# Designing a nanobody against a Vibrio MarR regulator

The target is a winged helix-turn-helix transcriptional regulator of the MarR family, from Vibrio. The site spans two helical stretches, the loop following the first, and a nearby pair of strands. The binder is a 112-residue nanobody.

Target sequence: MSNLTQVIDRFYHDMAINDLRIMNGSLEQSKLSYHSILYLDIIMAYPGKYTASEIADLLMVARPAVTQKLNALEKLDLIKKVQCCNDKRKHYLYPNLETFPEKSQYNQTDNCVEAKLKEVYSQSELDKFCEILGFVGKLYKKIN

Starting nanobody: EVQLVESGGGLVQAGGSLRLSCVASGISIANDYLAWYRQPPGNERDWVATIDDDETEYADSVKGRFTVSRDNAKNTLYLQMNSLEPEDTATYYCWDYDNRIWGQGTLVTVSS

Predicted structure:
């Protein structure tokens, strides 16, 4: 009998495999590391919110490592740095794209998963699942 | 159809107050990471405030003057703007990270 911890661990493992398969199937993947894509996703999620220093604090990573990754993304024109008008030493990070090829494959996969779930479970069961899954995600985000 | 619609913008004198609303339709925003941005003419959209659950965060330029809040029953995100300054003049947008969607914007003009 699986407990909640083991179910969550298996789900995370399966999602990580899915991520790698999607990334490896894209021509853009050959130019970007997995780590660089994670930085890009943060910047796309929070346009204009963070400086490089704040990203370093958020991820608990040394500033030079963050700067190196951001410079690589900027050279590829995937992000831009915009100077703060109130402190010319601060540059805020913006995406220079609206989406990337892997996003379309994620959307297609999500649609297929949703369709399969609706074939098997009632709306009431799926509503409860969404509530529980959302709560789990919020807990992981807050604990660390 | 999924959309975010901002309202409550307008012309206000410096020192005045406005309350912006962002009403979601076609989605629930109850568990979402939501933000307000503003775009001064000819500039990028600047981050203003974020709400995630009951946790809020503000840009330094608006801290103490602006308050973000959410009413889940009305599926609505709010921005209370007090002590407005001419530098607050911009088109204000709501952003839903979970759904990766922007609103259409509402113009705020603060006159001296």
């Amino acid at each position: 009998m699986s407990n909640l911890t083991q179910v969550i661990d298996r789900f995370y493992h399966d999602m990580a495999i899915n991520d790698l398969r999607i990334m490896n199937g894209s021509l853009e993947q050959s130019k970007l590391s997995y780590h660089s894509i994670l930085y890009l996703d943060i910047i796309m999620a929070y346009p204009g919110k963070y400086t490089a220093s704040e990203i370093a604090d958020l991820l608990m990573v040394a500033r030079p490592a963050v700067t190196q990754k951001l410079n690589a993304l900027e050279k590829l024109d995937l992000i831009k740095k915009v100077q703060c008008c109130n402190d010319k030493r601060k540059h805020y990070l913006y995406p220079n794209l609206e989406t990337f090829p892997e996003k379309s494959q994620y959307n297609q996969t999500d649609n297929c998963v949703e369709a399969k779930l609706k074939e098997v479970y009632s709306q009431s069961e799926l509503d409860k699942f969404c509530e529980i899954l959302g709560f789990v995600g919020k807990l992981y985000k807050k604990i660390n | 159809e999924v959309q975010l619609v901002e309202s409550g913008g307008g012309l206000v004198q410096a020192g005045g107050s406005l309350r912006l609303s962002c009403v979601a339709s076609g989605i629930s925003i109850a568990n979402d990471y939501l933000a307000w941005y503003r775009q001064p003419p000819g500039n990028e959209r600047d981050w203003v405030a974020t709400i995630d659950d009951d946790e809020t965060e503000y840009a330094d330029s608006v801290k103490g003057r602006f308050t973000v809040s959410r009413d889940n029953a009305k599926n609505t995100l709010y921005l209370q703007m007090n002590s407005l300054e001419p530098e607050d003049t911009a088109t204000y947008y709501c952003w839903d990270y979970d759904n990766r969607i922007w609103g259409q914007g509402t113009l705020v003009t603060v006159s001296s």

Residues are numbered sequentially along each chain, not by an antibody convention. All structures and binding effects here, however plausible, are computed rather than measured. Each mutant is made from, and compared with, the best design so far, called the baseline. Replacements are always in the nanobody.

## 1. T50M

Thr50, in CDR2, only grazes target Lys49. The T50M substitution is predicted to reduce affinity for the target. Methionine makes no lasting contact, so its extra length seems to offer nothing here. Thr50 stays.

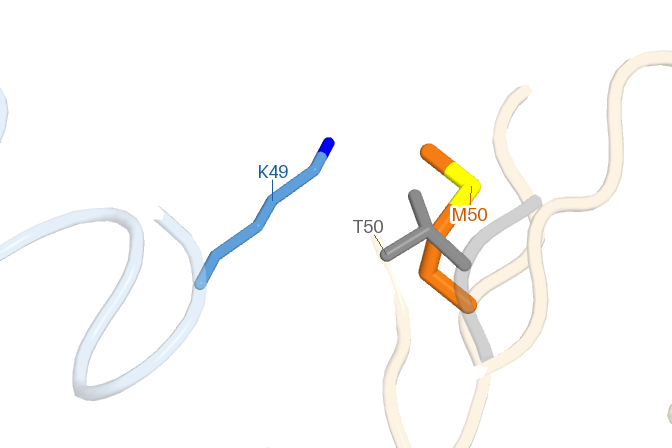
T50M near target Lys49, with the old side chain in gray, the new one in orange and target residues in blue. In every panel, a dashed line is a polar contact in that particular model; only those that persist from model to model count as bonds in the text.

## 2. E57W

Glu57, in CDR2, forms a salt bridge with target Lys49. The computed outcome for E57W, against the baseline, is a large loss. The mutant has no reliable binding pose. Tryptophan removes the charge and adds bulk, and either could be responsible.

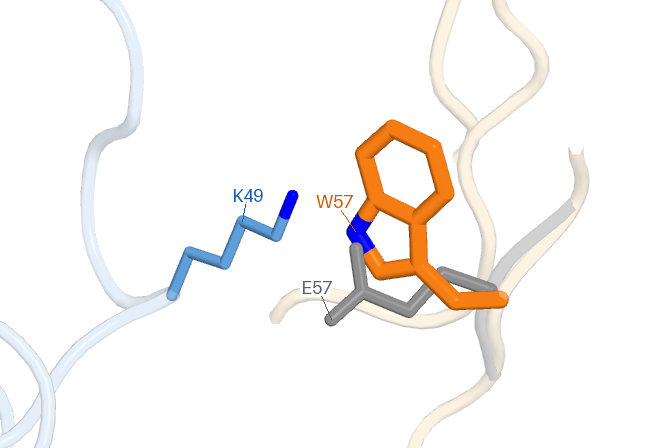
E57W laid onto the baseline pose, beside target Lys49.

## 3. Y97F

Tyr97, in CDR3, packs against target Ala45. In silico, the Y97F variant's affinity declines relative to the baseline. Phenylalanine lacks only the hydroxyl and still rests on that alanine, so the contacts do not explain the decline.

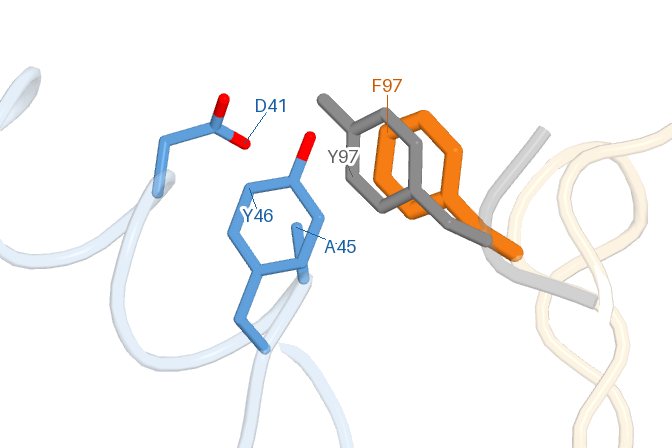
Y97F with target Asp41, Ala45 and Tyr46.

## 4. E57M

This replacement again removes the glutamate paired with target Lys49. The E57M variant's predicted grip is far looser than before, and its pose is uncertain. Since flexible methionine fares as poorly as tryptophan, the missing charge is a likelier cause than bulk alone. Glu57 stays.

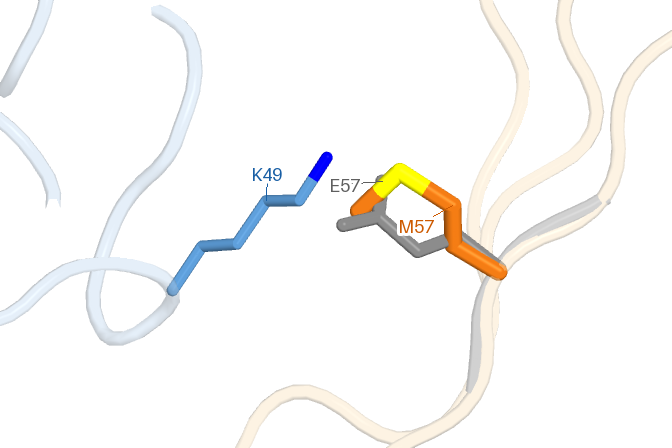
E57M laid onto the baseline pose, beside target Lys49.

## 5. Y33A/T50V/D52T

Tyr33, in CDR1, packs on target Tyr46 and hydrogen-bonds to target Lys49, which the binder's Thr50 brushes. Asp52, in CDR2, forms a salt bridge with target Lys138. Together, these substitutions are predicted to reduce affinity sharply. No dependable pose emerges. Losing an aromatic ring and a charge may both matter, but their effects cannot be separated. The starting design remains the baseline.

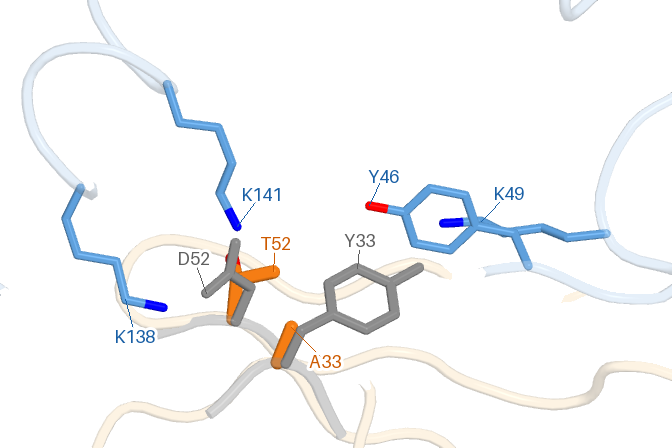
Y33A and D52T laid onto the baseline pose, with target Tyr46, Lys49, Lys138 and Lys141.

## 6. Y33E

Here Tyr33, which contacts target Tyr46 and Lys49, is replaced alone. The modelled outcome for Y33E is a gain. Glu33 gives up the bond to the lysine but both packs on and hydrogen-bonds to the target tyrosine. The binder's Tyr97 now also reaches target Tyr46, and its Arg100 reaches target Ala45. An acid probably suits this lysine-rich surface, and the smaller side chain may let CDR3 settle closer. This mutant becomes the baseline.

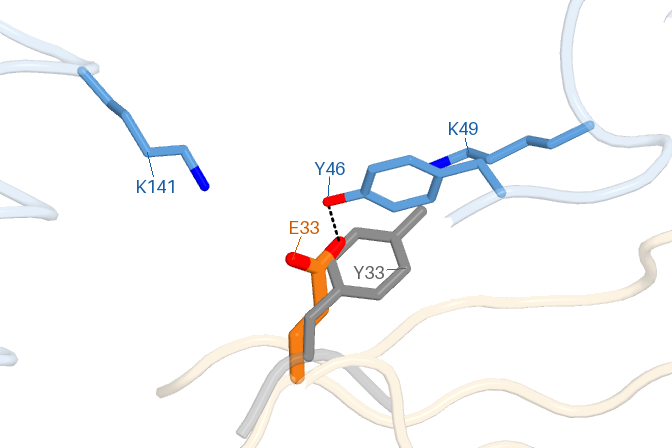
Y33E with target Tyr46, Lys49 and Lys141.

## 7. R100E

Arg100, in CDR3, forms a salt bridge with target Asp41 and packs on target Ala45, though it lies near the like-charged target Lys103. In silico, the R100E variant's affinity falls far below the baseline's. Glu100 finds no stable partner, and the binder's Trp95 and Trp102 lose their contacts with target Ala45 and Pro47, respectively. Repulsion from the target aspartate plausibly dislodges this whole patch.

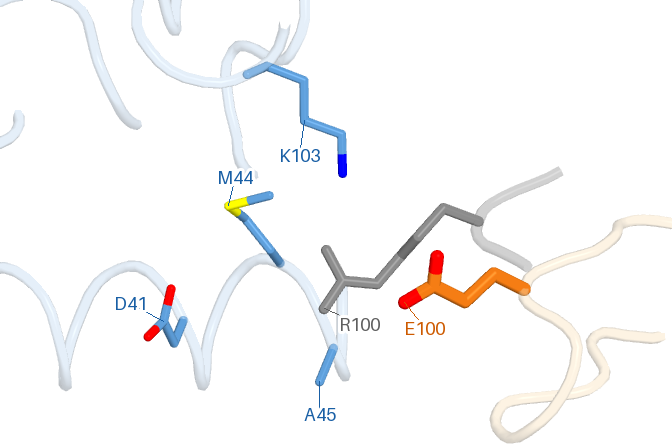
R100E with target Asp41, Met44, Ala45 and Lys103.

## 8. R100F

The same arginine, paired with target Asp41, now gives way to an uncharged ring. The R100F variant's grip is predicted to be looser than before. Phe100 still packs on target Ala45 but cannot form the salt bridge. Removing the charge thus appears costly, though less so than reversing it. Arg100 stays.

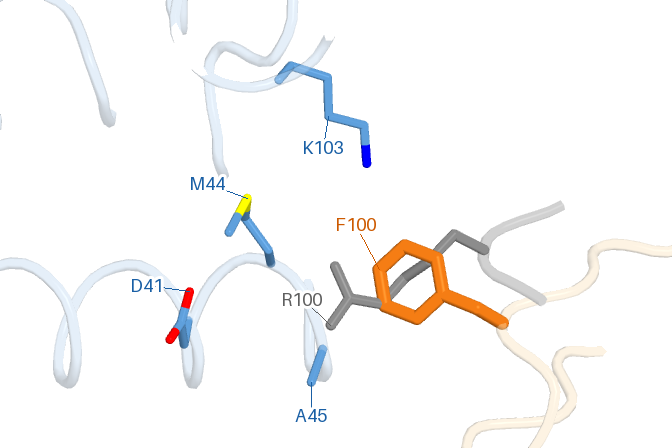
R100F with target Asp41, Met44, Ala45 and Lys103.

## 9. Y97F

With Glu33 in place, the binder's Tyr97 packs on both target Ala45 and Tyr46. This time the Y97F substitution is neutral with respect to predicted affinity. Phenylalanine keeps both contacts, suggesting that the hydroxyl is dispensable in this background. The contrast with mutant 3 shows that a replacement's effect can depend on its neighbours. The baseline is unchanged.

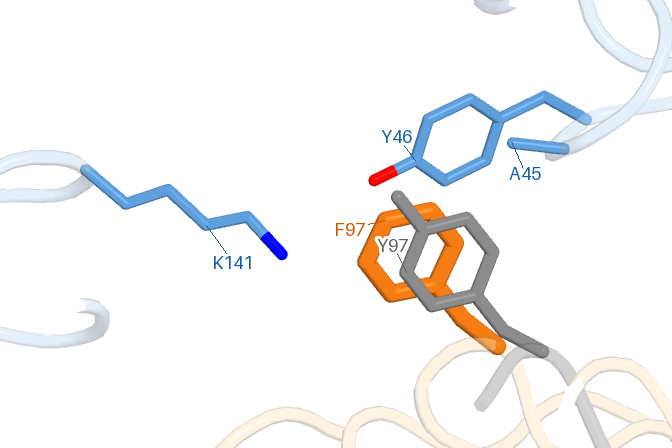
Y97F with target Ala45, Tyr46 and Lys141.

## 10. N31W/D53R/E55D

Asn31, in CDR1, now only skims target Lys138. In CDR2, Asp53 packs against that lysine and pairs with its charge, while Glu55 pairs with target Lys142. The computed outcome for N31W/D53R/E55D is a gain over the baseline.

Trp31 packs on target Glu131. Arg53 hydrogen-bonds to that glutamate's backbone and lies against target Phe135 and Lys138. Asp55 forms salt bridges with target Lys138 and Lys142, and the binder's Asp52 adds packing and a backbone hydrogen bond to target Lys138. Broader coverage of this helix probably helps, although no single replacement can be credited. All three are carried forward.

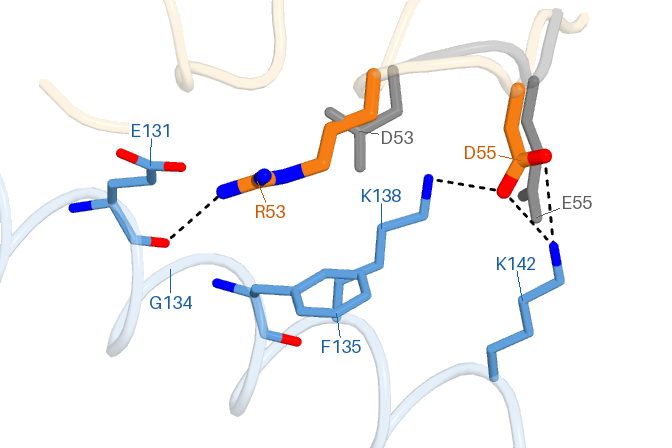
D53R and E55D with target Glu131, Phe135, Lys138 and Lys142.

## 11. T50E

Thr50 still makes only glancing contact with target Lys49. In silico, the T50E variant's affinity drops relative to the baseline, even though Glu50 forms a salt bridge with that lysine. The binder's Glu57 already pairs with it, so another acid may add little. Like methionine, glutamate may also be too long for this position. Thr50 is retained.

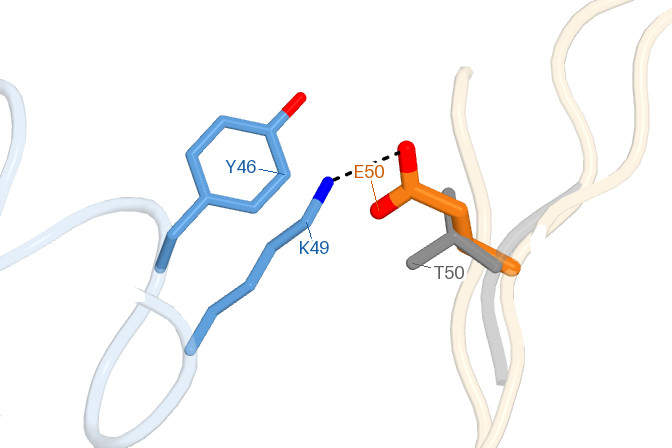
T50E with target Tyr46 and Lys49.

## 12. S28N/D98N

Neither Ser28 in CDR1 nor Asp98 in CDR3 touches the target consistently. The S28N/D98N variant's modelled grip is tighter than before. Neither asparagine makes steady contact either, but the binder's Arg100 no longer sits close to target Lys103. Relief of that repulsion may contribute, though direct contacts leave the gain unexplained. Both replacements join the baseline.

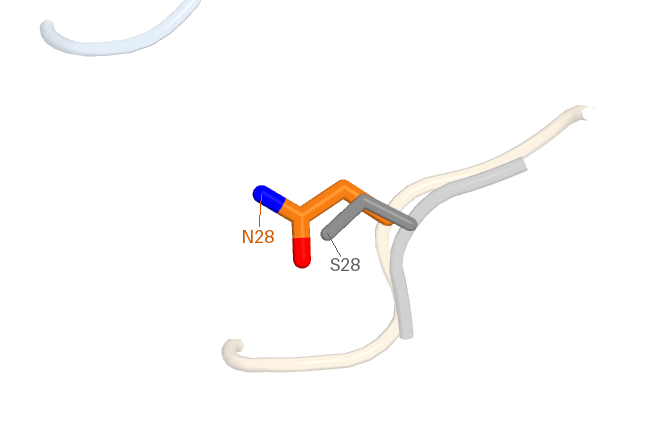
S28N, with no target residue close enough to be drawn.

## 13. Y97V

Tyr97 rests against target Ala45 and Tyr46. The Y97V substitution is predicted to enhance affinity. Valine keeps both contacts, and the binder's Arg100 gains packing on target Met44. A compact hydrophobic side chain apparently suffices, and may leave CDR3 room to fit more snugly. This mutant becomes the baseline.

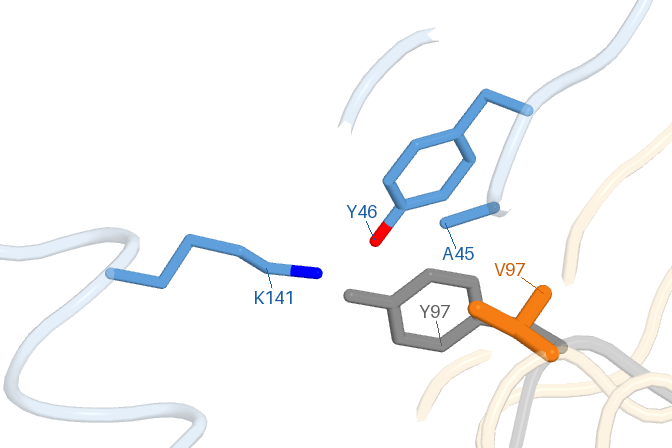
Y97V with target Ala45, Tyr46 and Lys141.

## 14. D52W

Asp52 now packs on target Lys138, shares a backbone hydrogen bond with it, and forms a salt bridge with target Lys141. The predicted outcome for D52W is a loss. Trp52 packs on target Gly134 and Lys138, and the binder's Trp31 reaches target Cys130. However, the salt bridge disappears, and the binder's Arg53 loses its hold on the helix. The new packing seems poor compensation, and Asp52 stays.

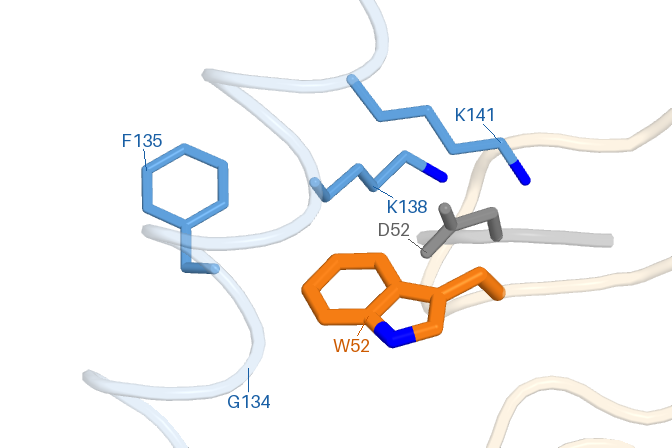
D52W with target Gly134, Phe135, Lys138 and Lys141.

## 15. W31N/E57L/V97Y

The binder's Trp31 packs on target Glu131, its Glu57 pairs with target Lys49, and its Val97 packs on target Ala45 and Tyr46. In silico, this variant's affinity declines relative to the baseline. Asn31 and Tyr97, both reversions, keep the same partners, but Leu57 scarcely reaches the lysine and the binder's Arg100 leaves target Met44. Mutants 2, 4 and 13 suggest costs at positions 57 and 97, though the shares are unknown. None of the three is kept.

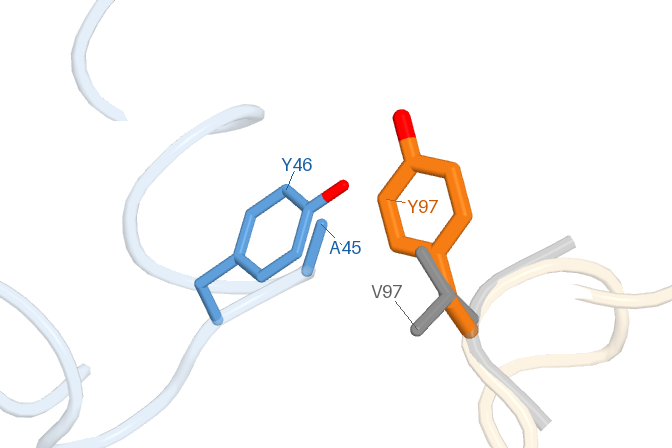
V97Y with target Ala45 and Tyr46.

## 16. D52V

Asp52, which engages target Lys138 and Lys141, is exchanged for a small hydrophobic residue. The D52V variant's computed grip is looser than before. Val52 has no persistent contact. The binder's Trp31 again reaches target Cys130, but its Arg53 loses packing on target Phe135 and Lys138. Its Glu33 also loses a salt bridge that the baseline makes to target Lys141. With both large and small replacements unfavourable, the aspartate probably helps organize its neighbours, and it is retained.

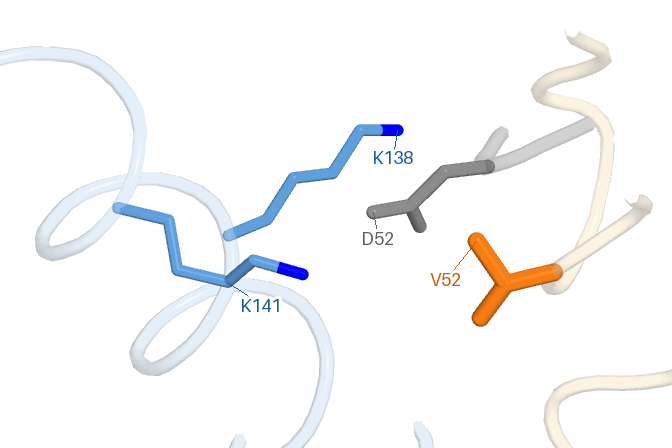
D52V with target Lys138 and Lys141.

## 17. D54F/D55N/R100S

In CDR2, Asp54 lightly touches target Lys138, while Asp55 packs and forms a salt bridge with it. The binder's Arg100 engages target Asp41, Met44 and Ala45. These substitutions are predicted to reduce affinity.

Phe54 packs on target Phe135 and Lys138, but Asn55 and Ser100 make no steady contact. The binder's Asp52 trades its backbone bond to target Lys138 for a salt bridge, its Arg53 stops packing on that lysine, and its Glu33 parts from target Lys141. Lost charge pairs probably outweigh the added packing, although no replacement is isolated. The baseline stands.

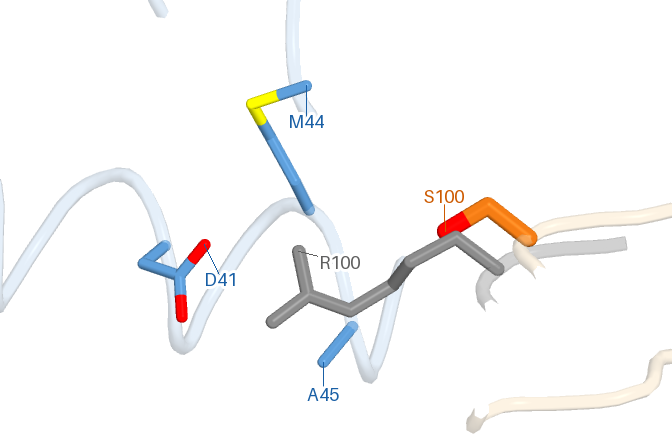
R100S with target Asp41, Met44 and Ala45.

## What the target wants from a binder

The best design is mutant 13, carrying S28N/N31W/Y33E/D53R/E55D/Y97V/D98N. It is predicted to bind far better than the starting nanobody, with a confidently modelled interface.

Final nanobody: EVQLVESGGGLVQAGGSLRLSCVASGINIAWDELAWYRQPPGNERDWVATIDRDDTEYADSVKGRFTVSRDNAKNTLYLQMNSLEPEDTATYYCWDVNNRIWGQGTLVTVSS

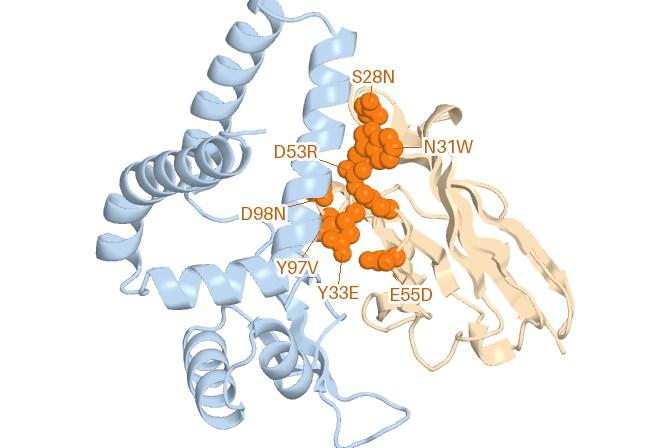
The final complex, with the target in pale blue, the binder in pale orange and the side chains that differ from the start as orange spheres.

The predictions favor acids facing the target's lysines: binder Glu57 at Lys49, Glu33 and Asp52 at Lys141, and Asp55 at Lys138. Target Asp41 calls for the opposite charge, supplied by Arg100. Around target Ala45 and Tyr46, compact Val97 is preferred to tyrosine. The binder's Trp31 and Arg53 cover the helix around target Glu131 and Phe135, though their benefit is seen only in combination with Asp55.

Other contacts persist without being varied. The binder's Tyr37, Trp95 and Trp102 pack on target Pro47, and its Trp47 on target Lys49. Its Glu44 pairs with target Lys80, while its Arg45 and Asp46 hydrogen-bond to target Tyr94.

The predictions disfavor hydrophobic replacements at binder positions 52, 57 and 100, an acid at 100, and longer side chains at 50. A new contact, even a salt bridge, is not enough by itself: the favored designs also keep the neighbouring contacts largely intact.